# Side-chain changes in a minibinder against a TlpA family disulfide reductase

Target, a TlpA family protein disulfide reductase from Myxococcota: MAVRPPSPKRCALTLFVSLLVPTLSGCGGGSFGAQPGPGGASGKPAPALAGKTVDGEPFELTALRGQVVLVNVWATWCAPCREELPELRALHEAHAARGFTVVGVSVDRPAALRQVVQMADSFGLTYPIVFDPESRVANAWNVHGYPTSFLVDRDGNLRWRRDGLVRPNDAELTALLELALAAAAPP

Starting binder, 93 residues: MRRRDPDVDVDILDVEEVEDDGRRWRRIKLRIRFRGREYDLEGFMSDEDFERFKRMTADEQVEFLYDHTPYRPGPETTEDDMERLQRDWYRDR

Predicted complex (target, then binder):
């Protein structure tokens, strides 16, 4: 005969928590979306990234909503692009379980597809590489030269851009990546 | 100026400002002469980096492009030219 008292207070606490959550997803693009710093991105939606991977599989960036994505625009003939590949692999491996993915975008010419695959294999890359031989993705992303990298948050918004090499232990990328990974995945 | 590969030379052909996402860049049109060949490239760097770049030797300028600066081939420079330049450069390094 232990009748639990009714719990109207638990409903009130639930409503209080719900009100805080909508505010964070809200209208302002938030302080999360306005993260300042050298090379900071606008917080606008990322441009379209669609095509085929070097393995011939269809790819769309929108399929990765809920994940944090590092988009890396590169070419096989680009020495600094090759130099950064071990760091990009390490980032991908270190954060995959946290909802992080690297996506490569190769701007190599159509005849070089085999060279792109061979280079990715030689560096042990396991992340998807989109083949962009007409530079349609690169142009849509306003990529001027290579390498260029972007951080896309779980909502698909640009948070960071690096024009040039990503070095090991880059403090700016590390801080922004942790902030993006700490954000809740959209429902 | 330090002793370098005697057949490397870098000319700055043009400099213009590019602005995107509220950021300003210098687009630097370059001609690299190396081992009897010419390679036209475009590099993208900050105002500060460009001021440093102008004071570098030709050898240092090519290393800076490879180590610190996004770049792309100029209109008449092929991907095979880019691969050749890089291969020949690092063969001597």
């Amino acid at each position: 005969m232990a009748v639990r008292p009714p719990s109207p207070k638990r409903c009130a606490l639930t409503l209080f928590v719900s009100l805080l959550v909508p505010t964070l997803s809200g209208c302002g693009g938030g302080s999360f979306g306005a993260q300042p710093g050298p090379g900071g991105a606008s917080g606008k939606p990322a441009p379209a990234l669609a095509g085929k991977t070097v393995d011939g599989e269809p790819f769309e960036l929108t399929a990765l909503r809920g994940q944090v994505v590092l988009v890396n625009v590169w070419a096989t003939w680009c020495a600094p692009c090759r130099e950064e590949l071990p760091e990009l692999r390490a980032l991908h491996e270190a954060h995959a379980a946290r909802g992080f993915t690297v996506v490569g975008v190769s701007v190599d010419r159509p005849a070089a597809l085999r060279q792109v695959v061979q280079m990715a294999d030689s560096f042990g890359l396991t992340y998807p590489i989109v083949f962009d031989p007409e530079s349609r993705v690169a142009n849509a992303w306003n990529v001027h030269g290579y390498p260029t990298s972007f951080l896309v948050d779980r909502d698909g918004n640009l948070r960071w851009r690096r024009d040039g090499l990503v070095r090991p232990n880059d403090a700016e990328l590390t801080a922004l990546l942790e902030l993006a990974l700490a954000a809740a995945a959209p429902p | 100026m330090r002793r370098r590969d005697p057949d490397v030379d870098v000319d700055i052909l043009d400099v213009e400002e590019v602005e995107d996402d509220g950021r300003r860049w210098r687009r630097i049109k370059l001609r690299i002469r190396f081992r009897g060949r010419e390679y036209d490239l475009e590099g993208f760097m900050s105002d500060e980096d460009f001021e440093r770049f102008k004071r570098m030797t030709a050898d240092e300028q090519v290393e800076f492009l490879y180590d610190h600066t996004p770049y792309r081939p100029g209109p008449e420079t092929t991907e095979d030219d880019m691969e050749r330049l890089q291969r020949d450069w690092y063969r001597d390094r």

The site included the target's exposed Trp77, Ala79 and Pro80 and its His144–Tyr146 loop, flanked by charged residues such as Arg109 and Asp163. The binder faced it mainly with residues 70–73, in and just before strand 4, and with helix 3. All structures and outcomes here were computed, and none has been tested experimentally. Each variant was compared with the template, the best design up to that point.

## R72E

Predicted binding fell sharply with R72E. In strand 4, the binder's Arg72 had hydrogen-bonded to the backbone of target His144 and packed against His144 and Tyr146. The variant could not be placed reliably, perhaps because glutamate is shorter and cannot donate that bond.

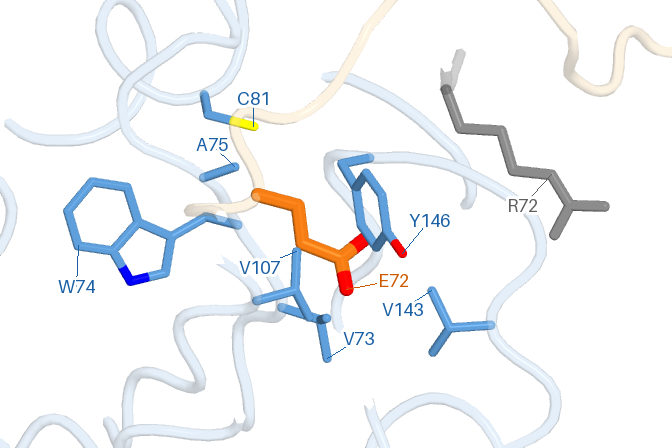
R72E near target Val143 and Tyr146, with the old side chain gray, the new one orange and target residues blue. These views use one predicted model apiece and draw its polar contacts as dashes; the description keeps to bonds found in a majority of the models.

## P70L

With P70L, modelled binding suffered greatly. The binder's loop residue Pro70 had rested against target Gly145, Tyr146 and Asp163. Leucine yielded no dependable complex, suggesting too little room for a larger side chain so near the target's backbone.

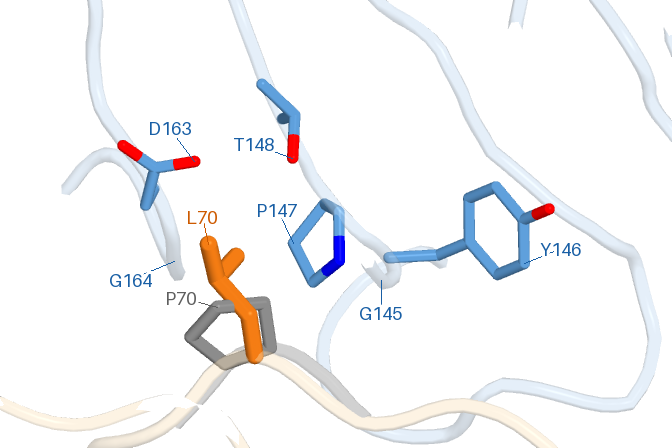
P70L beside target Gly145, Tyr146 and Asp163.

## R72L

R72L gave a large predicted loss. Leucine offered a nonpolar surface for the target's His144 and Tyr146 rings, yet the binding mode became uncertain. Both replacements lacked arginine's reach, positive charge and hydrogen-bond donors, so any of these may have mattered.

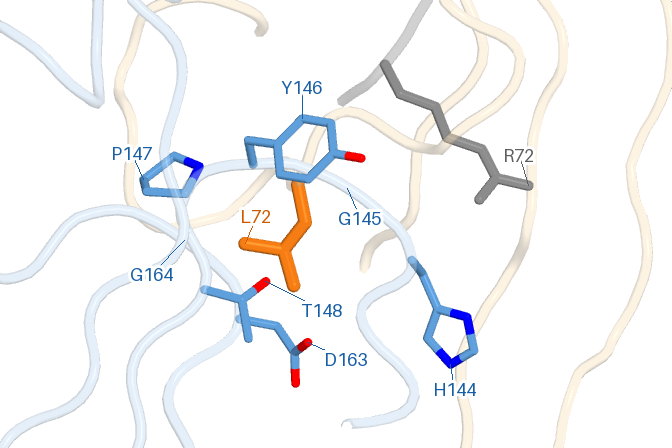
R72L beside target His144 and Tyr146.

## P73S+E83S

For P73S+E83S, the prediction was strongly unfavorable. The binder's Pro73 had packed on target Trp77, while its Glu83, in helix 3, only grazed Thr76, Trp77 and Arg82. No reliable complex emerged. Losing proline's contact with the indole ring was a plausible cause, but neither change was tested alone.

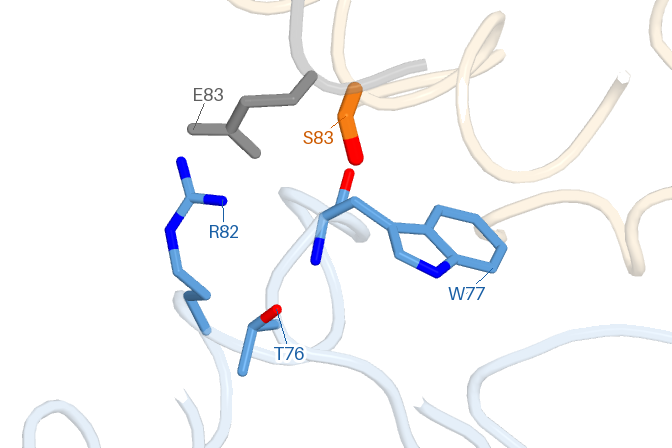
E83S near target Thr76, Trp77 and Arg82.

## W25Y+Y71F

Predicted binding rose sharply with W25Y+Y71F, which became the template. In binder strand 2, Trp25 had packed on target Asp163, whereas Tyr25 lay against Phe32. Binder Phe71 kept the Pro80 packing and the backbone hydrogen bond with Tyr146, but gave up tyrosine's contact with Trp77 and its bond to the Ala79 backbone.

The binder shifted, and its Gln86 gained a hydrogen bond to the Trp77 backbone. The smaller rings may have allowed a better fit, although their contributions could not be separated.

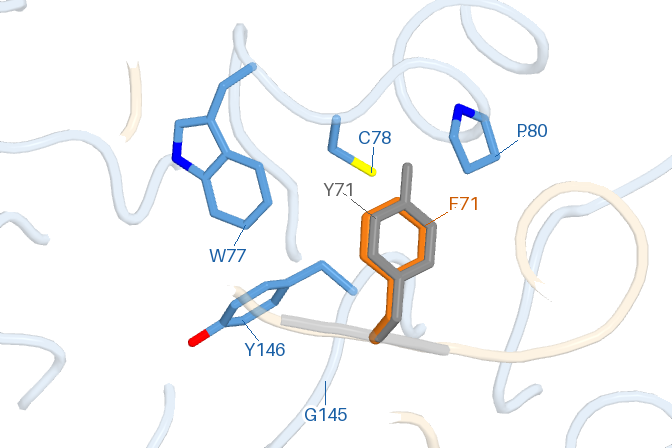
Y71F among target Trp77, Pro80 and Tyr146.

## Y66M

With Y66M, modelled binding suffered badly. In binder helix 2, Tyr66 had brushed target Pro80 and Leu165, and methionine brushed only Pro80. The binder moved, gaining a Tyr25 contact with target His144 but losing salt bridges from its Asp21 and Glu83 to target Lys44 and Arg82, respectively. The ring may have helped hold the binder in position.

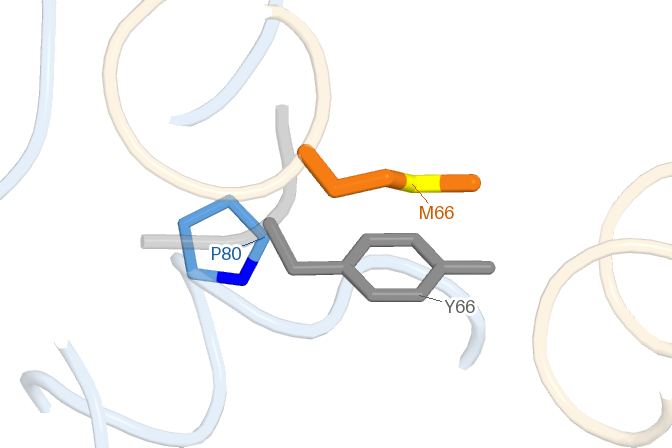
Y66M near target Pro80.

## D49T

D49T produced a large predicted loss, with no trustworthy placement of the binder. Its Asp49, in helix 1, had made only glancing contact with target Gly29, Gly30 and Ser31, too little to explain the result.

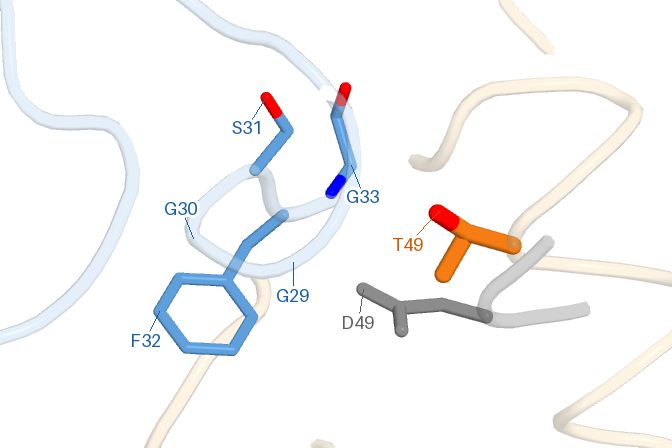
D49T near target Gly29, Gly30 and Ser31.

## F71V+Y90E

For F71V+Y90E, the prediction was unfavorable. Binder Val71 kept the backbone bond with target Tyr146 but no longer reached Pro80. In helix 3, Glu90 replaced a marginal Ala79 contact with a salt bridge to target Arg82.

The binder shifted, adding packing through its Tyr25 and Tyr66. However, its Arg72 left Tyr146, and its Glu79 and Gln86 lost hydrogen bonds to the Arg109 and Trp77 backbones. The new contacts apparently did not compensate, though neither change could be singled out.

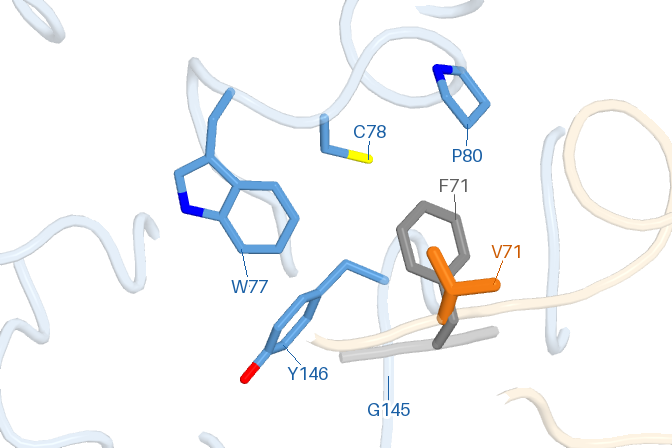
F71V among target Trp77, Pro80 and Tyr146.

## Y25Q

Predicted binding dropped steeply with Y25Q. The binder's Tyr25 had packed on target Phe32, whereas glutamine only skimmed Asp163 in a shifted complex. This suggested that a broad aromatic surface suited the position better than a flexible amide.

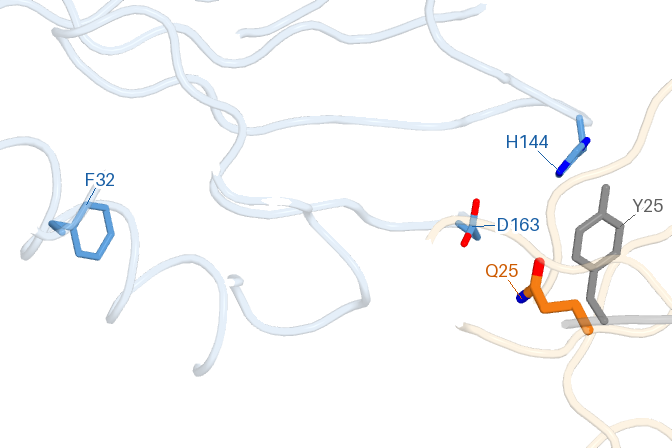
Y25Q near target Phe32, His144 and Asp163.

## D67F

With D67F, modelled binding worsened markedly. Phenylalanine removed a possible repulsion between the binder's helix 2 Asp67 and target Glu83, and kept the backbone hydrogen bond to Arg167. The contacts therefore did not explain the loss, although a bulky nonpolar ring may fit poorly among charged neighbors.

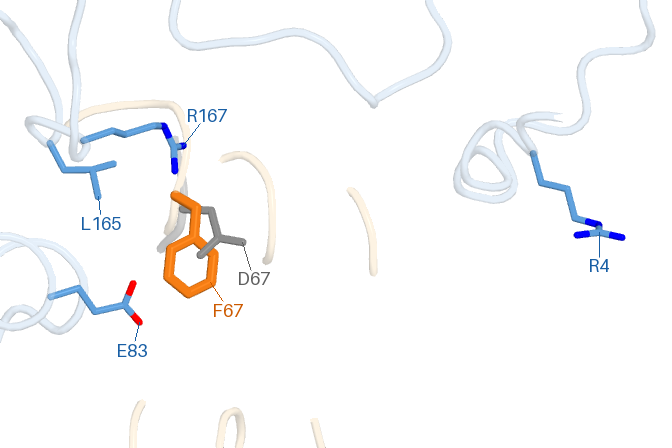
D67F near target Glu83, Leu165 and Arg167.

## F34Y+Y66F

F34Y+Y66F gave a predicted gain and became the template. Binder position 34, in strand 2, had no persistent target contact before or after, and Phe66, like tyrosine, brushed target Pro80. The binder shifted, and its Tyr90 packed on Ala79. Any benefit was probably indirect and could not be assigned to either change.

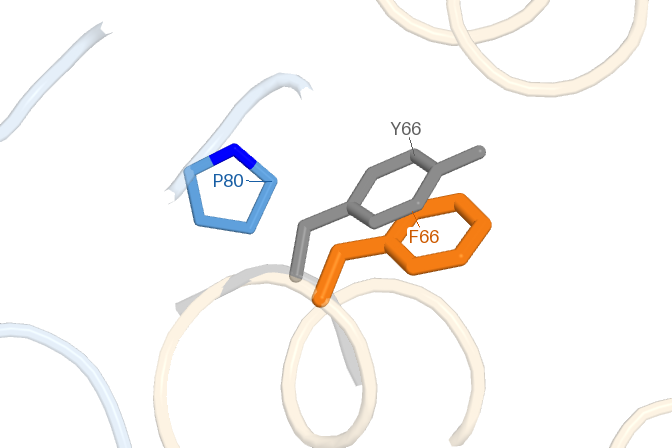
Y66F near target Pro80.

## P70A

For P70A, the prediction was neutral, and proline was retained. Despite a shift of the binder, alanine packed on target Gly145, Tyr146 and Asp163, as proline had. Taken with P70L, this suggested that small size mattered more than proline's rigid ring.

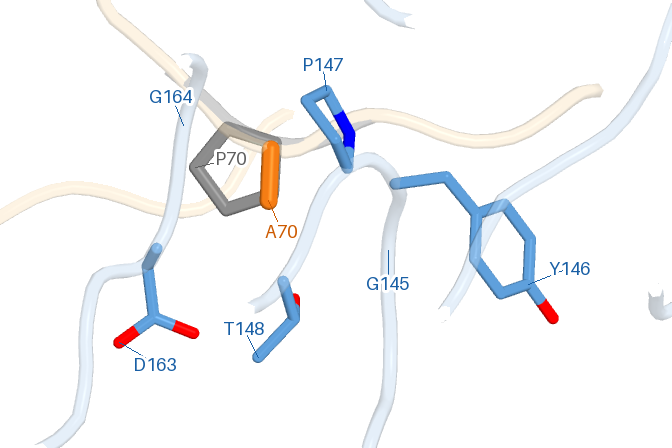
P70A beside target Gly145, Tyr146 and Asp163.

## D20E

Predicted binding increased with D20E, which was carried into the template. In binder strand 1, both acids packed on target Asn142 and hydrogen-bonded to His144. The extra methylene may have eased the geometry of that bond, but the contacts revealed no difference.

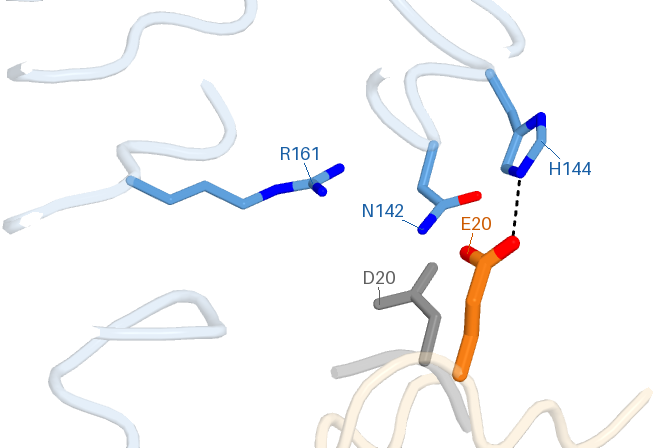
D20E near target Asn142, His144 and Arg161.

## P70V+E79R

With P70V+E79R, modelled binding deteriorated severely, and the binding mode was unresolved. Binder Pro70 had fitted against target Gly145, Tyr146, Asp163 and Gly164. Binder Glu79, in helix 3, lay near target Asp108, packed on Trp77 and held Arg109 through a salt bridge and a bond to its backbone. Branched valine may have crowded the loops, and arginine may have repelled Arg109. Either could account for the loss.

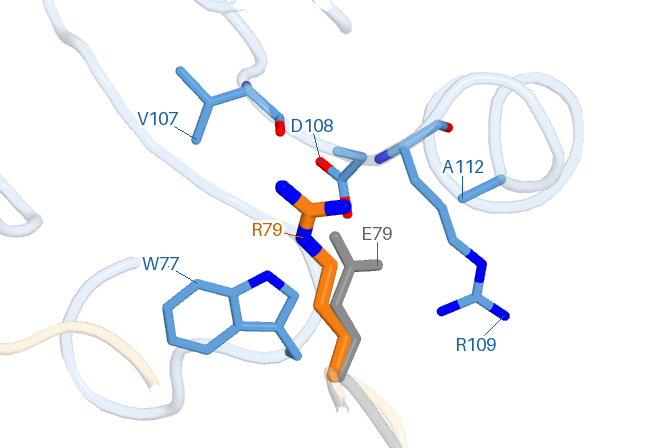
E79R near target Trp77, Asp108 and Arg109.

## F71W+M82K

F71W+M82K gave a large predicted loss and no credible complex. In this template, binder Phe71 packed on target Trp77 and Pro80, and Met82 in helix 3 also lay against Trp77. A larger ring and a new charge could each have disturbed this nonpolar cluster.

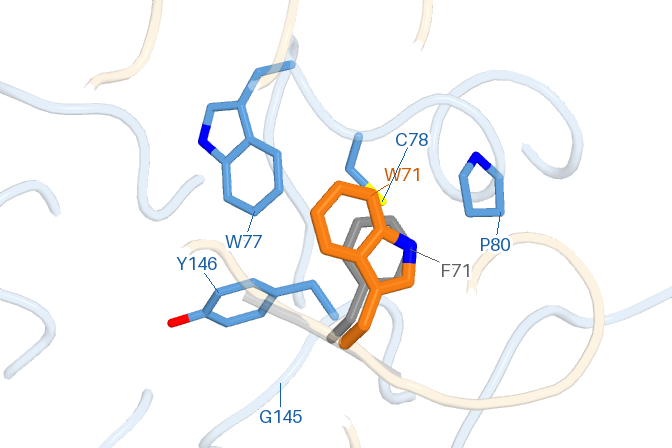
F71W among target Trp77, Pro80 and Tyr146.

## L85F

For L85F, the prediction was neutral, and leucine was kept. Neither residue at this position in binder helix 3 touched the target consistently. Elsewhere, binder Phe71 gained packing on target Cys78, and binder Asp80 formed a salt bridge with Arg109, without evident benefit.

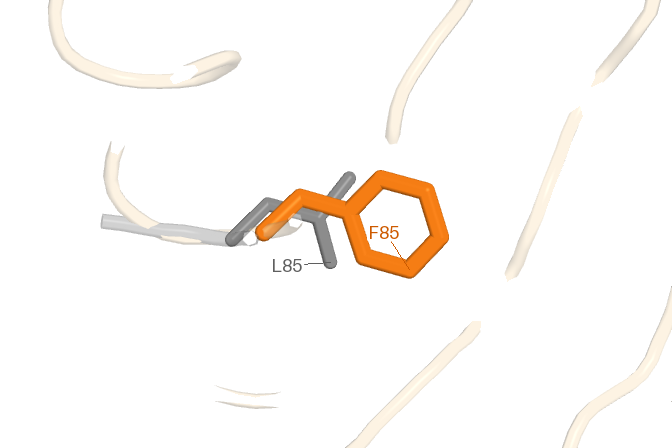
L85F, with no target residue close enough to be drawn.

## Final design and interface preferences

The best design carried D20E+W25Y+F34Y+Y66F+Y71F. It was predicted to bind far better than the starting binder, through a confidently modelled interface.

Final sequence: MRRRDPDVDVDILDVEEVEEDGRRYRRIKLRIRYRGREYDLEGFMSDEDFERFKRMTADEQVEFLFDHTPFRPGPETTEDDMERLQRDWYRDR

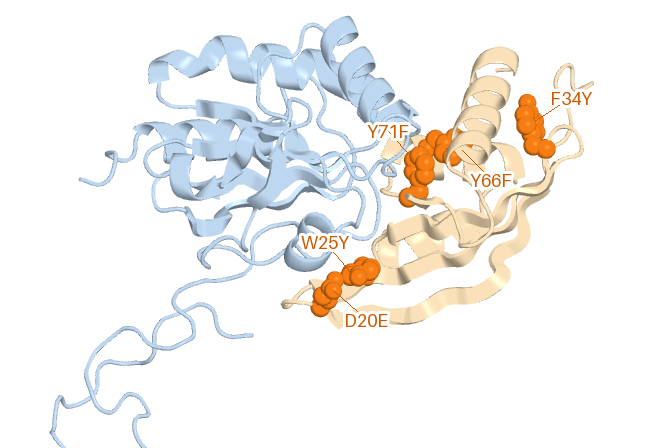
The final complex, with the target pale blue, the binder pale orange and the changed side chains shown as orange spheres.

Against the target's His144–Tyr146 loop, the predictions favored a small residue, proline or alanine, at binder position 70, arginine at 72 and glutamate over aspartate at 20. Binder Phe44 added packing there, and the backbone of Phe71 hydrogen-bonded with Tyr146.

Around target Trp77, Ala79 and Pro80, the favored design presented nonpolar surfaces from Phe71, Pro73, Met82 and Tyr90, with backbone hydrogen bonds supplied by Gln86. At the rim, binder Asp21, Arg23, Glu79 and Glu83 paired with target Lys44, Asp163, Arg109 and Arg82, respectively. Several of these roles rested on contacts or paired changes alone.

The predictions also favored aromatic rings at binder positions 25 and 66 and aspartate at 49 and 67, despite their limited contacts. They argued against bulk at 70, against glutamate or leucine at 72 and, less certainly, against resizing Phe71, replacing Pro73 or introducing positive charge at 79 or 82.